The target was a STAS domain-containing protein from Ignavibacteria.

Target sequence: MSEDFTIISELNNNILVLKTNGYINNTGGEKIAQEFSKHQDSVKKVVIDLEKSNVVNSIGISYLLEIVESLNESGGKLFFTNLDPTIEKTFQIMGIFQFAEKTDSIDSVVG

Starting binder sequence: PSPEAVRSLRRRMKLLLREAYRRNPDADAEITAVVLKLMANVDSFSAEEMARYMQELLDLIIAKN

Predicted starting complex, target first:
Amino acid sequence: MSEDFTIISELNNNILVLKTNGYINNTGGEKIAQEFSKHQDSVKKVVIDLEKSNVVNSIGISYLLEIVESLNESGGKLFFTNLDPTIEKTFQIMGIFQFAEKTDSIDSVVG
Amino acid sequence: PSPEAVRSLRRRMKLLLREAYRRNPDADAEITAVVLKLMANVDSFSAEEMARYMQELLDLIIAKN
Repeated sequence: MSEDFTIISELNNNILVLKTNGYINNTGGEKIAQEFSKHQDSVKKVVIDLEKSNVVNSIGISYLLEIVESLNESGGKLFFTNLDPTIEKTFQIMGIFQFAEKTDSIDSVVG
Repeated sequence: PSPEAVRSLRRRMKLLLREAYRRNPDADAEITAVVLKLMANVDSFSAEEMARYMQELLDLIIAKN
């Protein structure tokens, strides 16, 4: 059952919090994008909590880049928190943090 | 895959390539050469080629860092 991907979404002070569980690949990336699309017209800040997601692949990353682009176009911002060290290094190498922010906790954004 | 899924993947591949490219001035010359070659051809790739090349690029980037 290692391939199940789940996502919990919460709205806190008009900030969308996405708590992912599982591999951020084509399936996981698509599910994150689908959940984001439900809210993208109503929120400017999105926090993705990666505590339970410790592996990504290139297609998964491409979905996250699409979300970053969508938020930048609307004047919003994507935040990541609780990153596994391997994912953090991958995002750093890919330059994701030039357009998205790493944050210490959900509360640092929600406030 | 549907034509919409292929177009979506191609758009996302272009985003991946743009981000990999913008890591200059510290970019590895091999990574930069691969990115430029993929960018020049991205509109002609099949879905299977795109998936393969995107993962190969990520693997190369990780291997160099």

All structures were computed rather than measured, as was every verdict on whether a mutation strengthened, weakened or maintained binding.

The first mutant, R18H/M54L, had much lower predicted affinity than the starting design. Binder Arg18, in helix 1, had formed a salt bridge with target Glu69, while Met54, in helix 3, had rested against target Ser58 and Ile59. The mutant could not be placed reliably on the target, so its contacts could not explain the drop.

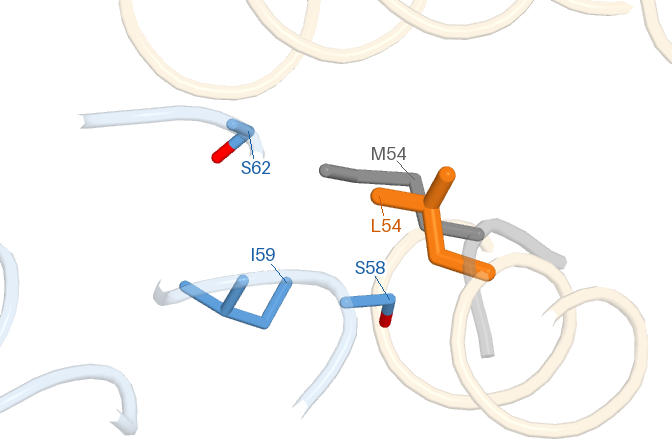
M54L near target Ser58, Ile59 and Ser62, with the old side chain gray, the new one orange and target residues blue. In every panel, a dashed line is a polar contact in that particular model; the text goes by what most predictions agree on, which may be fewer bonds.

R23Q gave higher predicted affinity. In helix 1, binder Arg23 had hydrogen-bonded to the target backbone at Gln92 and Ile93 and leaned on Met94. Glutamine instead lay against target Gly95 and hydrogen-bonded to Gln98. A shorter, uncharged side chain may have suited this edge of the site better, and the mutant became the best design so far.

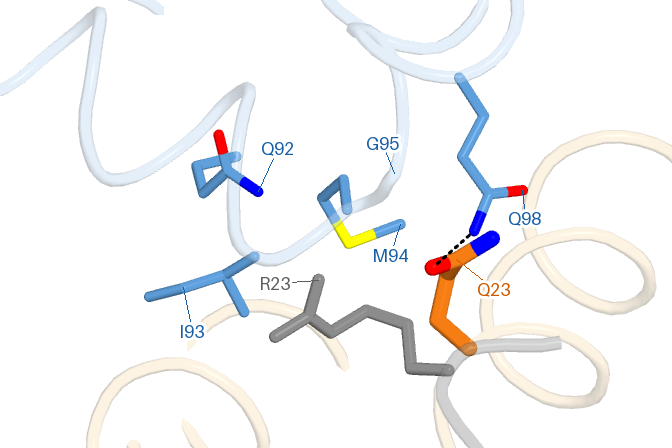
R23Q with target Gln92, Ile93, Met94, Gly95 and Gln98.

With R12G, predicted affinity was much lower. Binder Arg12, in helix 1, had hydrogen-bonded to target Ser62 and Tyr63 and pressed against both, as well as Glu66. Glycine only grazed Ser62 and Glu66. Removing the side chain probably cost both polar bonds and packing, and glycine also tends to destabilize helices. Arg12 was kept.

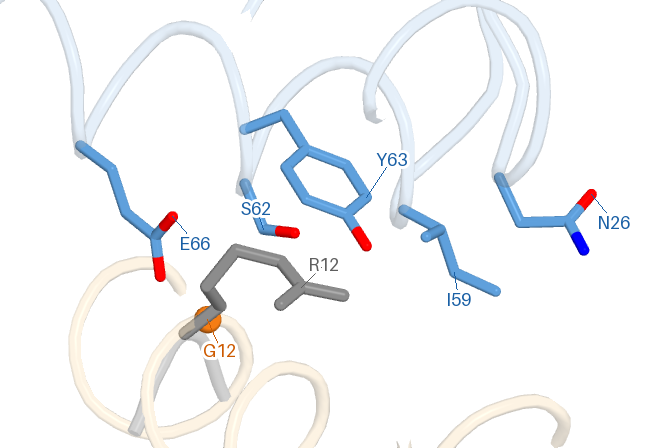
R12G with target Ser62, Tyr63 and Glu66.

Predicted affinity was much lower for L16Q/Q23F than for the best design so far. In helix 1, binder Leu16 had touched target Met94. Gln16 reached Leu65 and Met94 and hydrogen-bonded to Ser58, but binder Gln55 lost some of its own bonding to that serine. Phe23 rested on target Gln98 without the former hydrogen bond. A polar amide among hydrophobic neighbors may have been costly, though neither mutation was tested alone.

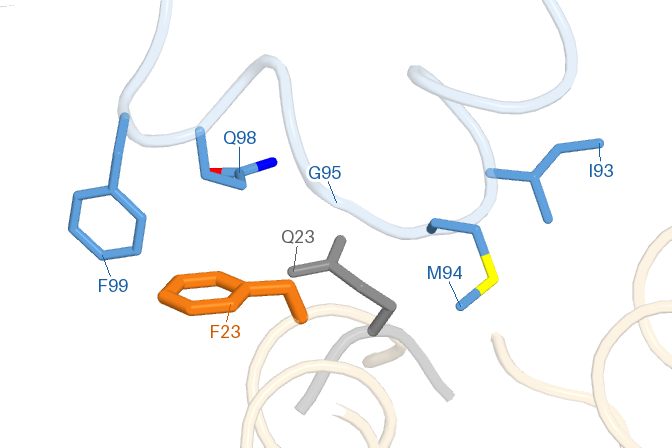
Q23F with target Met94, Gly95, Gln98 and Phe99.

Q23L/L58W was rejected with much lower predicted affinity. Binder Leu23 touched target Met94 and Gly95 but could not hydrogen-bond to Gln98. In helix 3, Leu58 had sat against target Ser58, Ile61 and Met94, and tryptophan extended this to Val56, Asn57 and Thr90. Meanwhile, binder Gln55 lost part of its hold on target Ser58. The bulky ring may have crowded the site, a reminder that touching more residues need not mean fitting better.

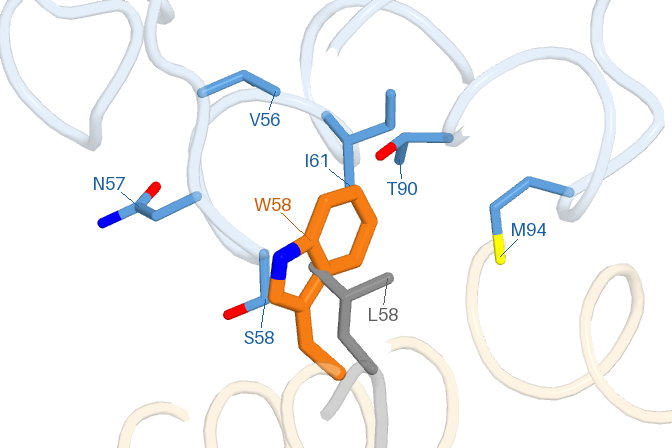
L58W with target Val56, Asn57, Ser58, Ile61, Thr90 and Met94.

For L15A/E19L/A51N, predicted affinity was again much lower. In binder helix 1, Ala15 gave up leucine's contact with target Glu66, while Leu19 added Met94, Gly95 and Phe99 to the Leu65 contact made by glutamate. Asn51, in helix 3, met target Ile59, which binder Met54 no longer touched. Binder Ile61 also lost target Met94. These losses may have outweighed any gain at position 19, and the mutations were dropped.

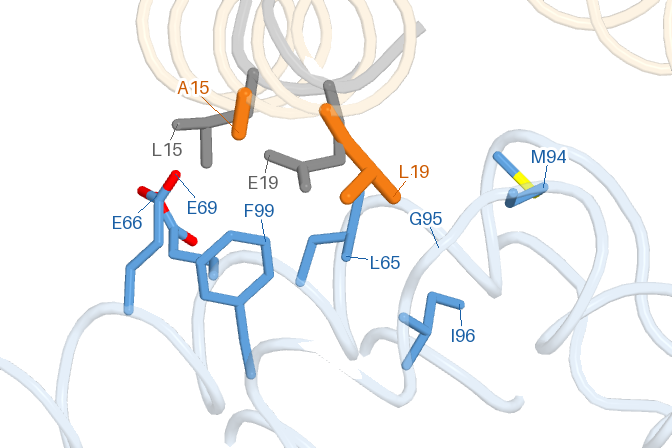
E19L and L15A with target Leu65, Glu66, Met94 and Phe99.

E19F/Q55E had higher predicted affinity and became the best design so far. Binder Glu19 had held a charge beside target Leu65, whereas phenylalanine laid a nonpolar ring against both Leu65 and Phe99. In helix 3, Glu55 preserved glutamine's hydrogen bonds to target Ser58, and the backbone of binder Asn65 gained one to target Lys89. Better coverage of the hydrophobic patch was a plausible cause, although the two mutations were not separated.

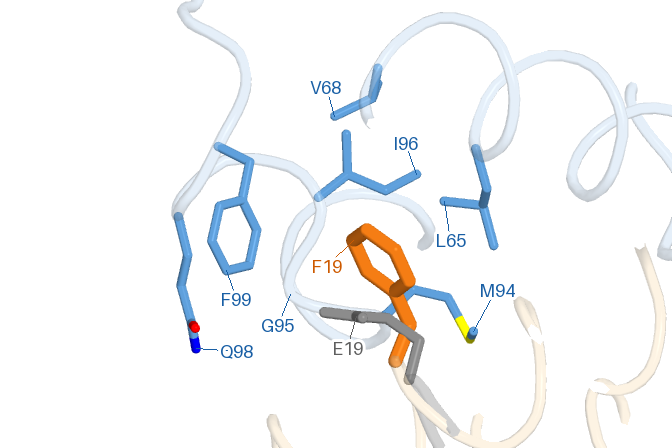
E19F with target Leu65, Val68, Met94 and Phe99.

R11K left predicted affinity essentially unchanged. At this position in binder helix 1, lysine made the same salt bridge to target Glu66 as arginine had. The two positive side chains appeared interchangeable, and Arg11 stayed.

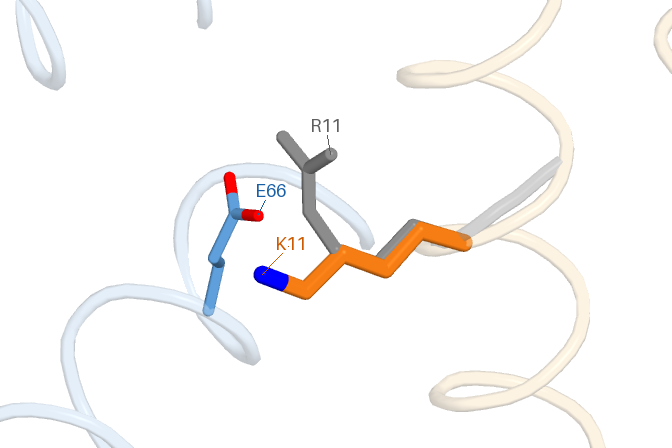
R11K with target Glu66.

Much lower predicted affinity followed from F19W/M54E, and no trustworthy bound structure emerged. Binder Phe19 had covered target Leu65 and Phe99, and Met54 had touched Ser58 and Ile59. Tryptophan may have been too large, or glutamate unwelcome beside an isoleucine, but there were no contacts to check either idea against.

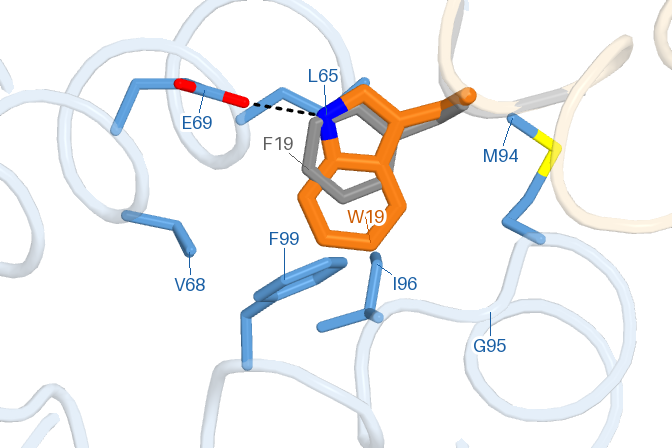
F19W with target Leu65, Val68, Met94 and Phe99.

The R18V/A20G/R22E mutant had lower predicted affinity and was set aside. In binder helix 1, Val18 lost the salt bridge to target Glu69, Gly20 lost alanine's faint contact with Met94, and Glu22 lost arginine's contact with Phe99. Binder Asn65 also released target Lys89. Several small losses may have added up, perhaps with glycine loosening the helix.

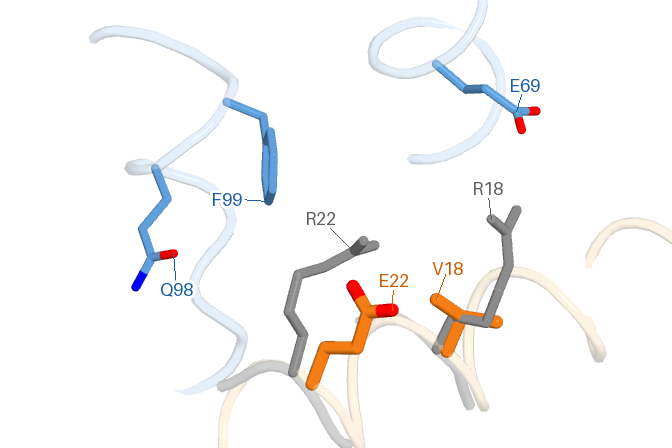
R22E and R18V with target Glu69, Gln98 and Phe99.

Predicted affinity was also lower with R22I/E55W/L58Q. Binder Ile22 touched target Gln98 in place of Phe99. Trp55 kept the hydrogen bond from its own backbone to target Ser58 but lost the others that glutamate had made. Gln58 bonded to that serine's backbone, yet no longer reached target Ile61. The new bonding apparently did not repay the lost polar and hydrophobic contacts.

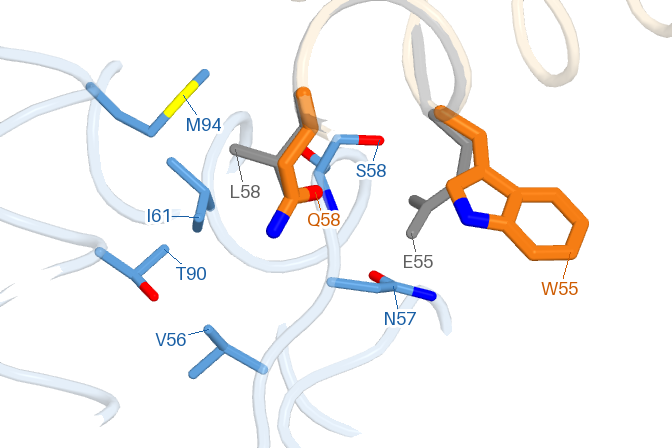
L58Q and E55W with target Asn57, Ser58, Ile61 and Met94.

L16I/R18Y/L58M had about the same predicted affinity as the best design so far and was not adopted. Binder Ile16 kept target Leu65 and traded Met94 for Ser62. Met58 retained leucine's contacts except target Ile61, and Tyr18 abandoned the salt bridge to Glu69. Elsewhere, binder Phe19 reached target Val68, and both Phe19 and Arg22 hydrogen-bonded to Gln98. Hydrophobic replacements of similar size seemed tolerable at positions 16 and 58, although these gains could have masked a cost.

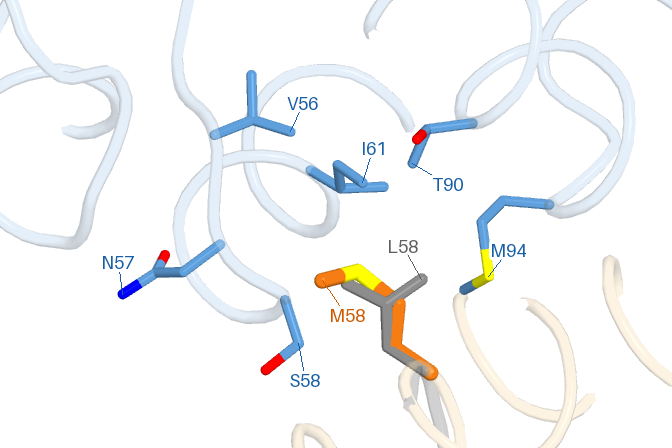
L58M with target Asn57, Ser58, Ile61 and Met94.

R11H/R18H made no appreciable difference to predicted affinity, so both arginines remained. The binder lost its salt bridges to target Glu66 and Glu69, with His11 hydrogen-bonding to Glu69 and His18 making no lasting contact. Those bridges apparently contributed little, as is common when water competes for charged groups. This also cast suspicion on M54L in the first mutant, though the surrounding sequence had since changed.

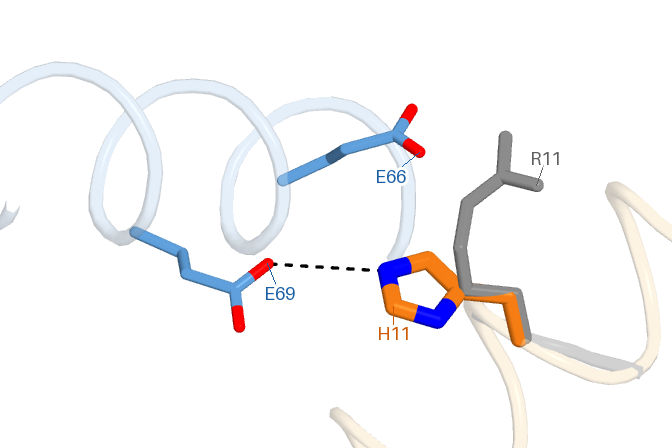
R11H with target Glu66 and Glu69.

With R12I/L58S, predicted affinity was much lower, and the binder's placement was too uncertain to read contacts from. Isoleucine could not supply the hydrogen bonds of binder Arg12 to target Ser62 and Tyr63. Serine offered little of the nonpolar bulk that Leu58 had set against target Ile61 and Met94. Either loss could have mattered.

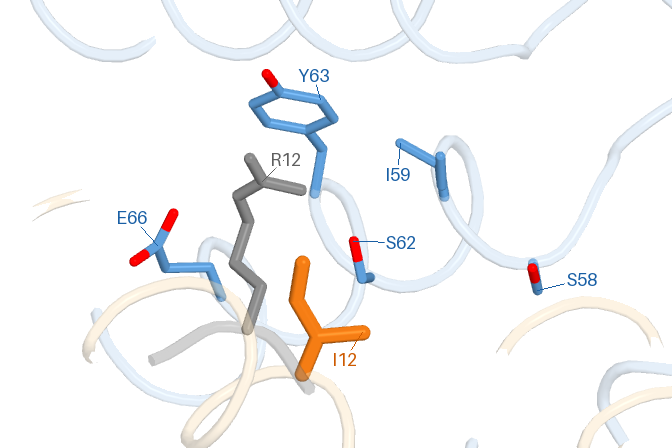
R12I laid onto the earlier design's pose, with target Ser62, Tyr63 and Glu66.

Predicted affinity held steady for R18K/Q23V, which was not carried forward. Binder Lys18 preserved the salt bridge to target Glu69. Val23 stayed against target Met94 and Gly95 without glutamine's hydrogen bond to Gln98. That bond therefore looked dispensable, and the earlier benefit of R23Q may have come mainly from removing arginine's length or charge.

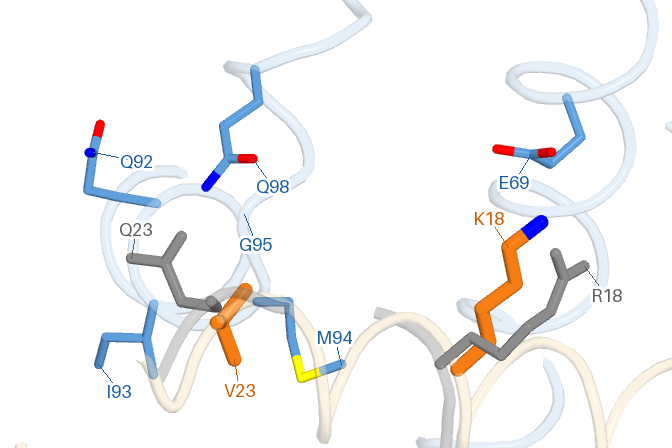
Q23V and R18K with target Glu69, Met94, Gly95 and Gln98.

L16F/A20Y/K37E gave higher predicted affinity, making it the best design so far. Binder Phe16 kept leucine's contacts with target Leu65 and Met94 and extended to Ser58 and Ile61. One helical turn along, Tyr20 settled against Met94, which alanine had only brushed. Position 37, in helix 2, made no persistent target contact as either lysine or glutamate. The rings probably filled the hydrophobic surface more completely, though no single mutation could be credited.

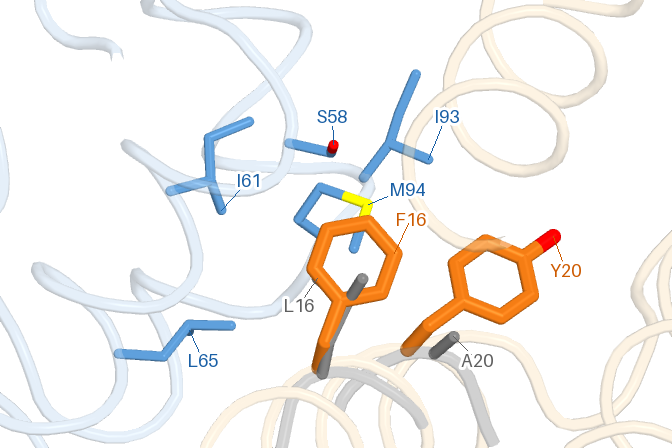
L16F and A20Y with target Ser58, Ile61, Leu65 and Met94.

For F16N/A51Y, predicted affinity was much lower. Binder Asn16 touched target Ser62 and Leu65 but lost phenylalanine's contacts with Ser58, Ile61 and Met94. Tyr51 rested on target Ile59, while binder Leu58 lost target Ile61. As with Gln16, a polar side chain seemed a poor match for this patch, although added bulk at position 51 may also have hurt.

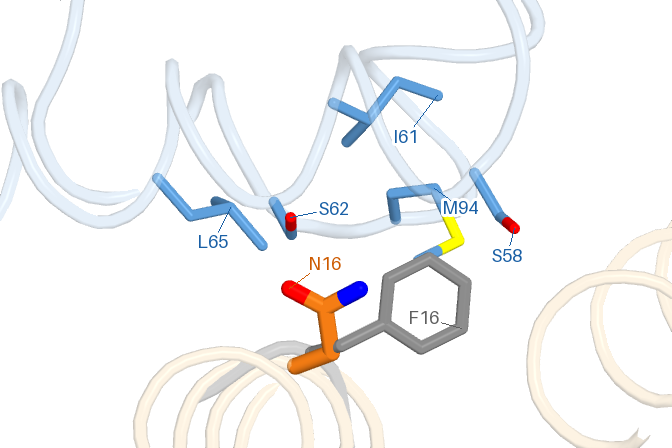
F16N with target Ser58, Ile61, Ser62, Leu65 and Met94.

R12E/Y20W/R22D likewise had much lower predicted affinity. Binder Glu12 still hydrogen-bonded to target Ser62 and to the Tyr63 backbone, but brought a negative charge close to Glu66. Trp20 touched target Ile93 as well as Met94, Asp22 lost arginine's slight contact with Phe99, and binder Phe16 slipped off target Leu65. Repulsion from Glu66 was a likely contributor, though it was not isolated.

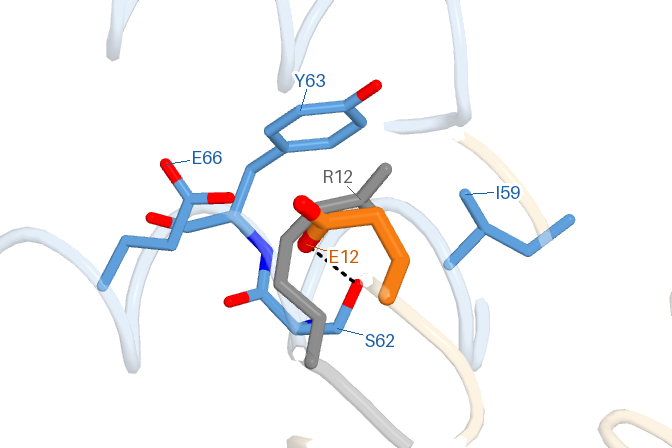
R12E with target Ser62, Tyr63 and Glu66.

R11L left predicted affinity about where it was. Binder Leu11 had no stable contact with the target, so the salt bridge to Glu66 disappeared at no evident cost. Together with the lysine and histidine results, this suggested a permissive position, and Arg11 was retained.

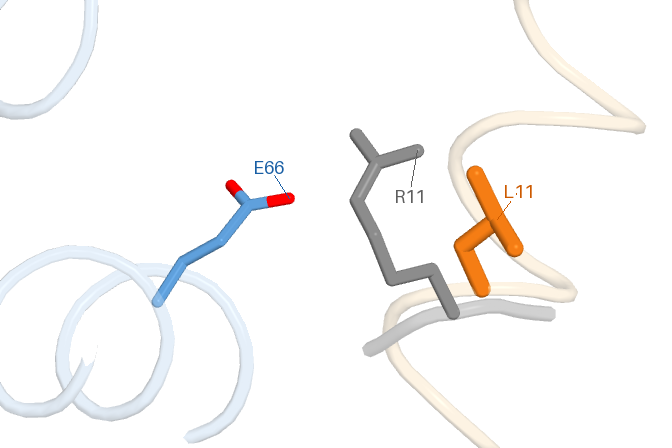
R11L with target Glu66.

The best design overall carried L16F/E19F/A20Y/Q23 in helix 1, with Gln23 coming from R23Q, along with K37E in helix 2 and Q55E in helix 3. Its predicted affinity was much higher than that of the starting design, and its interface was modelled with confidence.

Final binder sequence: PSPEAVRSLRRRMKLFLRFYYRQNPDADAEITAVVLELMANVDSFSAEEMARYMEELLDLIIAKN

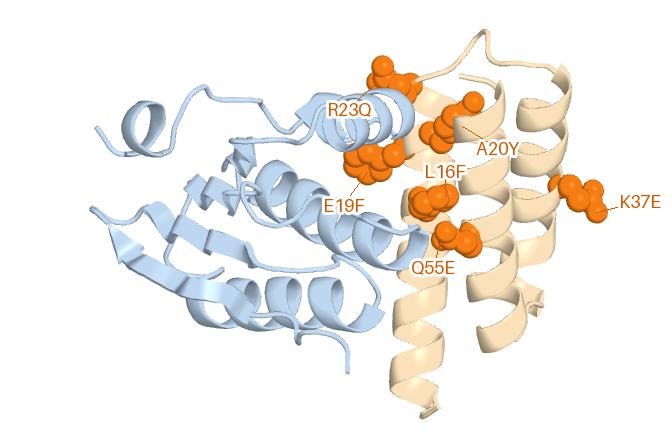
The final complex, with the target pale blue, the binder pale orange and side chains that differ from the start as orange spheres.

Against this target, the predictions favored covering the hydrophobic surface formed by its Ile61, Leu65, Met94 and Phe99. The preferred binder did so with phenylalanines at positions 16 and 19, tyrosine at 20 and leucine at 58, while binder Ile61 and Asn65 rested against target Ile93. Size appeared to have limits, since every mutant that introduced tryptophan had lower predicted affinity. So did those with polar residues at 16 or 58, although all of these carried other mutations too.

Around that core, the predictions favored arginine at binder position 12, bonded to target Ser62 and Tyr63 beside Glu66, and glutamate or glutamine at 55, bonded to target Ser58. A modest, uncharged side chain such as glutamine or valine suited position 23. Leu15, Ala51 and Met54 were best left alone on the limited evidence available, and glycine, isoleucine and glutamate were choices to avoid at 12. The salt bridges from binder positions 11 and 18 to target Glu66 and Glu69 could be given up with little predicted cost.